# Antibody Fv designs against a gammaproteobacterial N-acetylglutamate synthase

Target: MIDLNNKKFIALQNSENGEVSQQTCFHYFQQGKMIWAEYGGGEIAKGFLIGKWINETHIEFTYQHLNKKLENRFGRCVTLFQYTEQSKLLGIERWQWLDTLEKGESQIIEIE

Starting Fv, numbered sequentially along each chain: VH: QITLKESGPTLVKPTQTLTLTCTFSGFSLKKNGGNVSWIRQPPGKALEWLASILPYNVKSYNPSLKSRLTVTKDTSKNQVVLTMTNMDPVDTATYYCARFKFTYLAYWGQGTLVTVSS VL: DIQMTQSPSSLSTSVGDRVTITCRASQDIYNVLAWYQQKPGKAPKLLIYDADELESGVASRFSGSGSGTDFTFTISSLQPEDVATYFCQQQSGTVITFGQGTKLEIK

In silico complex, binder last:
């Protein structure tokens, strides 16, 4: 239904306990129900995520990245996608760090 | 710390347009965008979702009411505004605004009862 | 639209009893399901999100379970202050749908 392949996103907002910011850019790919992405920028040096579609509008994935302090961070996330009136995708995300179990929320918007 | 308050008329005549305002405290629309829904509940009946507004002016509407609804935001006043046209007595309900935590409505206003009668 | 069918529509039971309320979705919604409590004259209060996660500040006697289409809300030991109407809620895509509610009373 929704095709994330070769789509780029930037972060809109994040909980205070997250590391993704408006300077963070995501580049998504998709094959069938599989999805993956690379991301970086802001407090994030380099990140990767991999997951799958779980229904027509939600993906679930695990992510890992190095932050600018060179700390390894790991988590899981569920993202709900909705189209804007301009036919761009807005992602609404619920994430959790796997080490601390802290939870947070974030949003991403398709660019280009 | 986040609070929401609905304001607007409590009595509306049939065919008139209802305008309701949701005002936020403890949260900035300018800084954080949005994530607000309007929901109504007729007396003794189930909750009915009306509309949502999210960052980047992303809007969604209940399909059965879409032609009658408009949701907008005014970041300078820290407000979200719902407009519903052609009011009818069946639209009598308590109207709530609520803010999302992901997909879920974690912060609710007190609600305002709007009665539609001639 | 995804329909949410809640059962029972009303329930009268005693303090200390276990209470079970169910919601069934007309199609698979994974675990994207919440439960709300609404006392007379008040706004709904979020109790459980993601089907089984307890919202901060909510008493541990409340719990949820399920995934896919069948979901259960439980009060392990009913207290007098739990008299309320309980609703489930889902969002798949852009549309938010609520169950019709279960009115809970004490005998």
């Amino acid at each position: 239904m929704i095709d994330l392949n070769n789509k780029k996103f930037i972060a809109l907002q994040n909980s205070e306990n997250g590391e993704v910011s408006q300077q963070t850019c995501f580049h998504y790919f998709q094959q069938g129900k599989m999805i993956w992405a690379e991301y970086g920028g802001g407090e994030i040096a380099k990140g990767f995520l991999i997951g799958k579609w779980i229904n027509e509008t939600h993906i679930e994935f695990t992510y890992q990245h190095l932050n600018k302090k060179l700390e390894n961070r790991f988590g899981r996330c569920v993202t709900l996608f909705q189209y804007t009136e301009q036919s761009k995708l807005l992602g609404i995300e619920r994430w959790q760090w796997l080490d601390t179990l802290e939870k947070g929320e974030s949003q991403i918007i398709e660019i280009e | 710390q986040i609070t929401l308050k609905e304001s607007g008329p409590t009595l509306v005549k049939p065919t008139q347009t209802l305008t309701l305002t949701c005002t936020f405290s403890g949260f900035s629309l300018k800084k954080n965008g949005g994530n607000v829904s309007w929901i109504r509940q007729p007396p003794g009946k189930a909750l009915e979702w009306l509309a949502s507004i999210l960052p980047y002016n992303v809007k969604s509407y209940n399909p059965s009411l879409k032609s009658r609804l408009t949701v907008t935001k005014d970041t300078s006043k820290n407000q979200v505004v719902l407009t519903m046209t052609n009011m009818d007595p069946v639209d009598t309900a308590t109207y709530y605004c609520a803010r999302f935590k992901f997909t879920y409505l974690a912060y609710w206003g007190q609600g305002t009862l709007v009665t539609v009668s001639s | 639209d995804i329909q949410m069918t809640q059962s029972p529509s009303s329930l009268s039971t005693s303090v200390g009893d276990r209470v079970t309320i169910t919601c069934r979705a007309s199609q698979d919604i994974y675990n994207v399901l919440a439960w709300y409590q609404q006392k007379p004259g008040k706004a709904p209060k979020l109790l459980i999100y993601d089907a089984d996660e307890l919202e901060s500040g909510v008493a541990s006697r409340f719990s949820g379970s399920g995934s896919g289409t069948d979901f259960t809300f439980t009060i392990s030991s009913l207290q007098p202050e739990d008299v309320a109407t309980y609703f489930c809620q889902q969002q798949s895509g852009t549309v938010i749908t609520f169950g019709q509610g279960t009115k809970l009373e004490i005998k």

All structures and binding outcomes here were predicted by computer, with nothing measured at the bench.

## CDR-L1 and the heavy-chain loops

Round 1 combined heavy-chain Y56→G/V58→I/F102→W with light-chain I29→L and underperformed the starting design in silico. Originally, heavy-chain Y56 lay against target L12 and I109, V58 against target T84 and L90, and F102 against target V78, I92, E93 and R94. The variant could not be placed reliably, so its contacts offered no explanation.

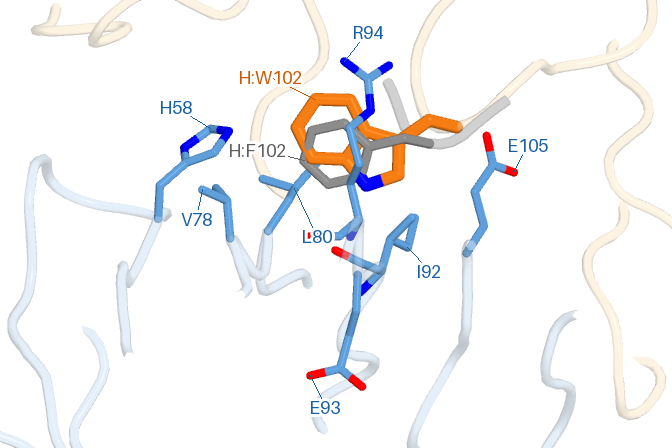
Heavy-chain F102→W near target V78, I92 and R94, with the old side chain gray, the new one orange and the target blue. These views use one predicted model apiece and draw its polar contacts as dashes; the text follows the consensus of the predictions, so the two can differ.

Round 2, light-chain Y30→N alone, outperformed the start and became the current lead. Asparagine kept the contact with target I54 but gave up tyrosine's packing and hydrogen bond with E60. Heavy-chain T103 and light-chain Q91 now met target H58, and Q91 gained a backbone hydrogen bond with target N55. The smaller side chain may have let neighboring loops settle closer.

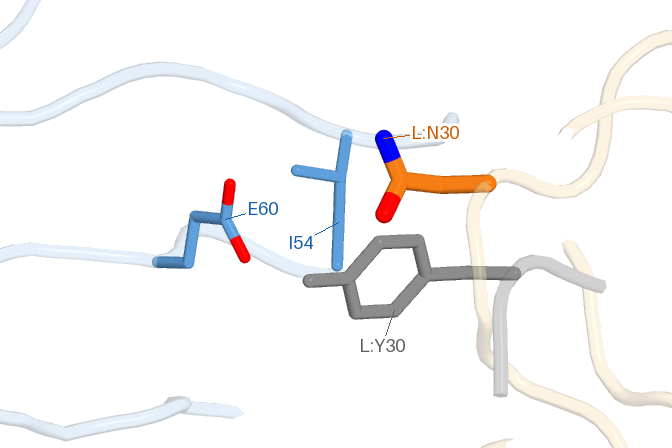
Light-chain Y30→N beside target I54 and E60.

In round 3, heavy-chain Y56→L/N57→D/V58→I/T103→I underperformed the current lead by a wide margin. No dependable binding arrangement emerged. Heavy-chain N57 had grazed target E85, so aspartate might have been repelled there, although the other edits also altered packing residues.

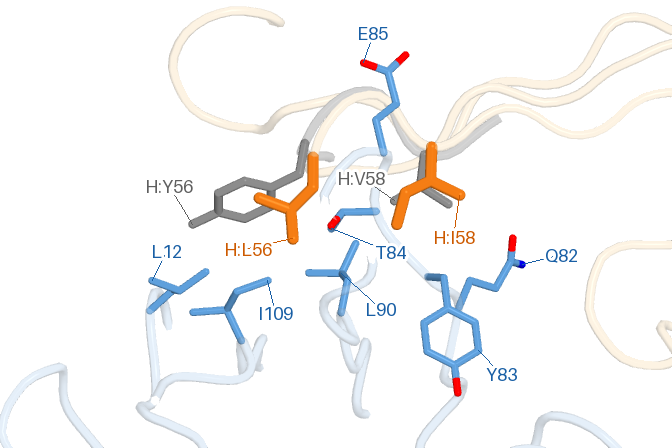
Heavy-chain V58→I/Y56→L overlaid on the earlier pose, near target L12, T84, L90 and I109.

Round 4 paired heavy-chain K31→S/N35→I with light-chain N31→Y/T94→P, outperformed the current lead and was carried forward. Light-chain Y31 packed against target I54 and E60 and hydrogen-bonded to E60, where asparagine had only brushed I54. This restored, from the adjacent position, the contact surrendered in round 2. Heavy-chain S31 gained a backbone hydrogen bond with target Q13, and heavy-chain I35 settled against target I92. Together these gains may have outweighed losses such as the looser contact between light-chain P94 and target Q82.

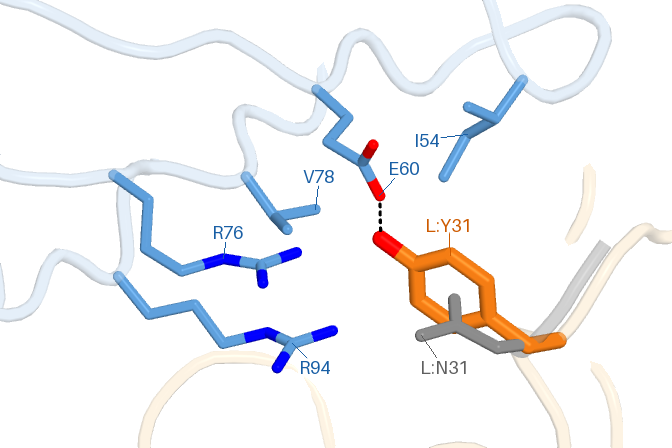
Light-chain N31→Y near target I54, E60 and R76.

## CDR-H3 and the target strands around I92

With heavy-chain G33→T/F102→W/L105→P and light-chain I29→L, round 5 greatly outperformed the current lead in silico and replaced it. Heavy-chain F102 had rested on target E93, R94 and E105. Tryptophan covered target H58, V78, T79, I92, E93 and R94, with hydrogen bonds to the V78 and I92 backbone. Its larger ring and NH donor plausibly suited this patch of strands.

Heavy-chain T33 also reached target Q13, and light-chain L29 made a backbone hydrogen bond with target N55, while heavy-chain position 105 stayed out of contact. Heavy-chain R99 gained a salt bridge to target E105, and heavy-chain T103 a hydrogen bond to target H58. No edit could take sole credit. Both F102→W and I29→L had appeared in round 1, suggesting that their context mattered.

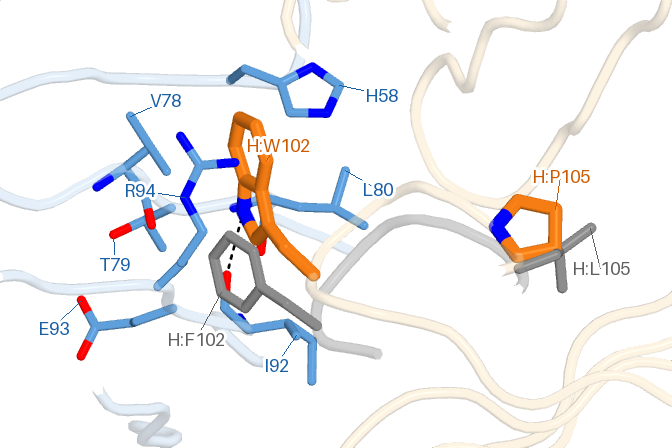
Heavy-chain F102→W/L105→P with target H58, V78, T79, I92 and R94.

Round 6, heavy-chain L54→I/R99→E/W102→F with light-chain Y31→L, underperformed heavily. In the heavy chain, E99 lost the salt bridge to target E105, F102 lacked tryptophan's bonds to the target backbone, and I54 retained only target L90. Light-chain L31 no longer engaged target I54 or E60. Any of these losses could have contributed.

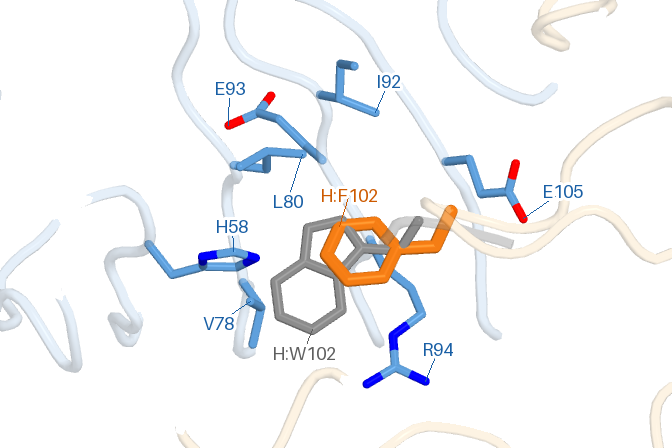
Heavy-chain W102→F among target H58, V78, I92 and R94.

Heavy-chain N32→R/G34→I/W102→D and light-chain D50→Q made up round 7, which also underperformed by a large margin. Heavy-chain D102 formed a salt bridge with target R94 but sacrificed the broad aromatic packing and sat near the like-charged target E105. Light-chain Q50 lost the salt bridge that D50 had made with target R94. New contacts from heavy-chain R32 to target L12 and Q22 apparently did not compensate.

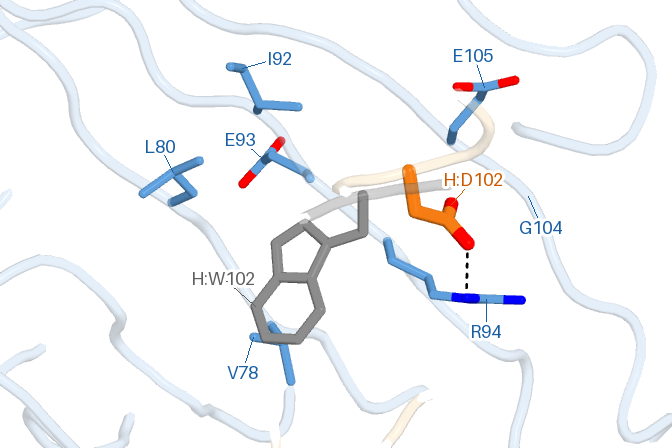
Heavy-chain W102→D near target I92, R94 and E105.

## CDR-H2 and its neighbors around target L12 and Q107

Round 8 introduced heavy-chain P55→D and light-chain L29→S and sharply underperformed the current lead. Proline had lain against target I92 and Q107, and leucine had made a backbone hydrogen bond with target N55. The variant's placement was uncertain, leaving lost loop rigidity or a charge beside a hydrophobic surface as conjectures.

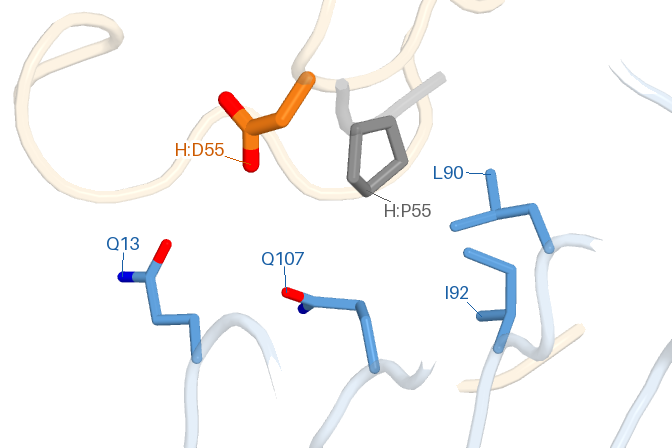
Heavy-chain P55→D overlaid on the earlier pose, near target Q13, L90, I92 and Q107.

In round 9, heavy-chain T33→V/Y56→I/F100→S with light-chain N30→Y underperformed. Heavy-chain V33 exchanged packing against target Q13 for a backbone hydrogen bond with Q107, while heavy-chain I56 kept tyrosine's partners. Light-chain Y30 added a hydrogen bond to target K52, but light-chain V32 lost target I54. The result agreed with round 2's preference for asparagine, without isolating it.

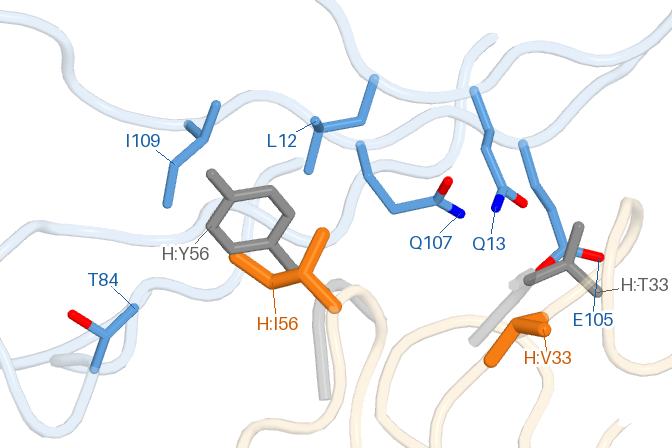
Heavy-chain T33→V/Y56→I near target L12, Q13, Q107 and I109.

Round 10 tested heavy-chain Y56→L alone, roughly matched the current lead and was not kept. Leucine preserved the packing against target L12 and I109, although heavy-chain T33 slipped from target Q13. An aromatic ring therefore seemed dispensable at position 56 in this design.

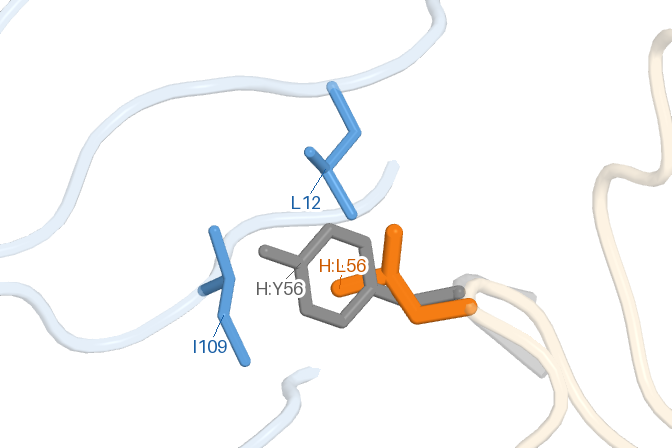
Heavy-chain Y56→L beside target L12 and I109.

Heavy-chain G34→P/I35→L/F100→Y/Y104→R, in round 11, underperformed severely in silico. L35 made firmer contact with target I92, but P34 and Y100 held no steady contact, and R104 brought a positive charge near target R94. The hydrogen bond from heavy-chain T103 to target H58 also disappeared. Charge repulsion and a backbone constrained by proline were both plausible causes.

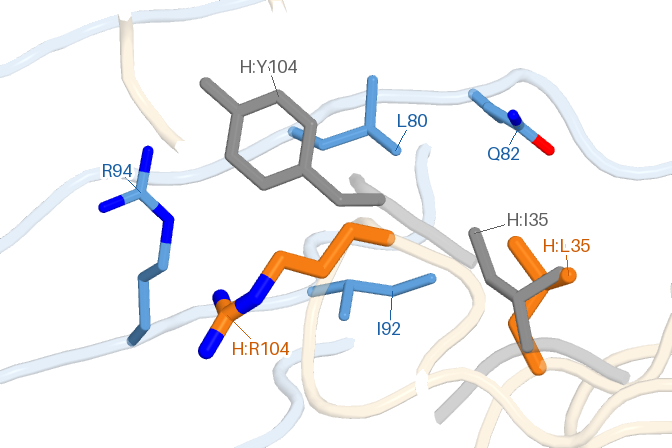
Heavy-chain I35→L/Y104→R with target L80, Q82, I92 and R94.

Round 12, heavy-chain V58→N/K101→Y, came out about level, leaving the current lead in place. N58 kept target T84 but lost L90, and heavy-chain Y56 lost target I109. Y101 packed against target R94 and E105, where lysine had only skimmed E105. The gains and losses may have canceled, or each may have mattered little.

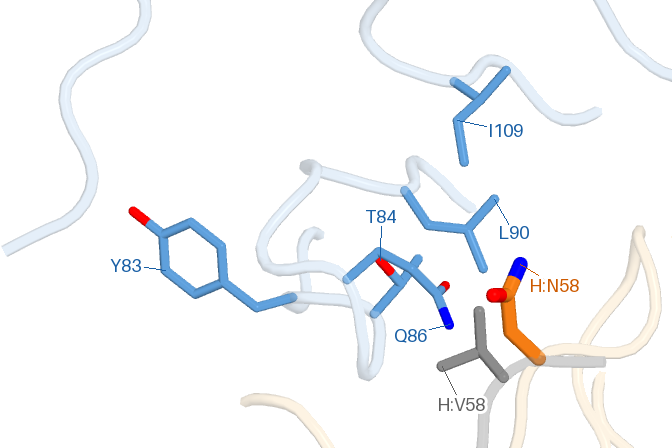
Heavy-chain V58→N near target T84, L90 and I109.

## CDR-L3 and the surrounding loops

Round 13 made light-chain L29→I/Y31→W/S92→R/G93→I and underperformed drastically. In the current lead, L29 and G93 had made backbone hydrogen bonds with target N55 and T57, respectively, and Y31 had bonded to target E60. Added bulk might have crowded this area, but there was no trustworthy model of the variant complex to show it.

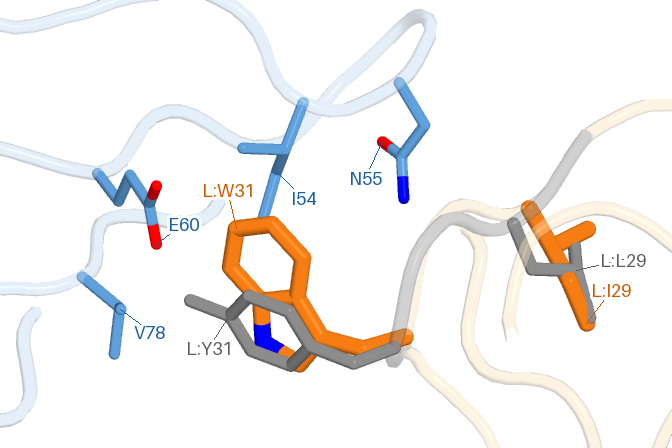
Light-chain Y31→W/L29→I overlaid on the earlier pose, near target I54, N55 and E60.

Round 14 joined heavy-chain V58→I to light-chain Q91→K and outperformed the current lead in silico, so both edits were kept. Lysine preserved glutamine's packing against target L80 and added a hydrogen bond to Q82, perhaps through its longer reach. Isoleucine kept target L90 but not T84. Heavy-chain P55 and Y56 gained target Q13, and Y56 bonded to target Q22, while losses included the bond from heavy-chain W102 to the target V78 backbone. The two edits' contributions could not be separated.

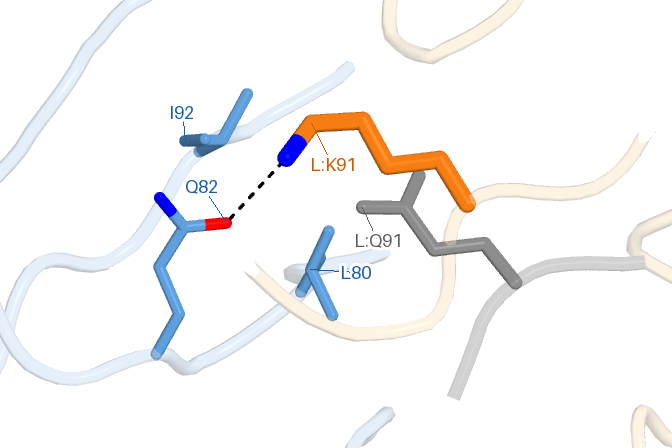
Light-chain Q91→K near target L80, Q82 and I92.

In round 15, heavy-chain L54→M/W102→Y/Y104→G with light-chain G93→D greatly underperformed the current lead. The variant had no reliable placement. Of the replaced residues, heavy-chain W102 had by far the broadest contact, making its loss a reasonable but unproven cause.

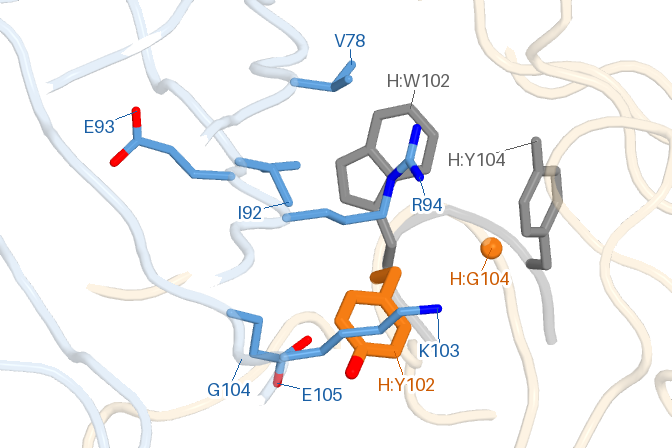
Heavy-chain W102→Y/Y104→G with target V78, I92, R94 and E105.

## The whole interface

The round 14 design was the best overall and far outperformed the start in silico. It carried heavy-chain K31→S/G33→T/N35→I/V58→I/F102→W/L105→P and light-chain I29→L/Y30→N/N31→Y/Q91→K/T94→P.

Final Fv: VH: QITLKESGPTLVKPTQTLTLTCTFSGFSLKSNTGIVSWIRQPPGKALEWLASILPYNIKSYNPSLKSRLTVTKDTSKNQVVLTMTNMDPVDTATYYCARFKWTYPAYWGQGTLVTVSS VL: DIQMTQSPSSLSTSVGDRVTITCRASQDLNYVLAWYQQKPGKAPKLLIYDADELESGVASRFSGSGSGTDFTFTISSLQPEDVATYFCQQKSGPVITFGQGTKLEIK

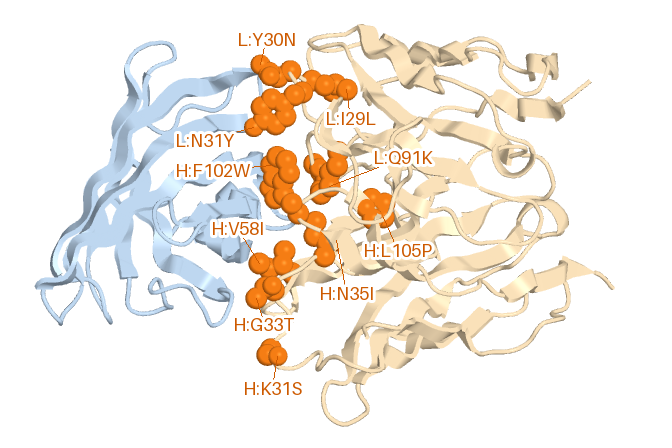
The final complex, with the target pale blue, the binder pale orange and side chains that differ from the start as orange spheres.

The predictions favored an interface centered on tryptophan at heavy-chain 102, spread across target H58, V78 and I92 to R94, although that position was never edited alone. Complementary charges flanked it, with heavy-chain R99 facing target E105 and light-chain D50 facing target R94. Nonpolar heavy-chain I35, L54 and I58 covered target I92 and L90, and heavy-chain T33 and P55 met target Q13 and Q107. Heavy-chain 56 accepted either tyrosine or leucine against target L12.

In the light chain, the predictions preferred asparagine to tyrosine at 30, the only improvement traced to a single edit. The best design also had a tyrosine at 31 reaching target E60 and a lysine at 91 reaching target Q82.

The changes to avoid were inferred from combined edits. They included replacing heavy-chain W102 or P55, placing like charges near target R94, E105 or possibly E85, and adding bulk at light-chain 31, 92 and 93 together.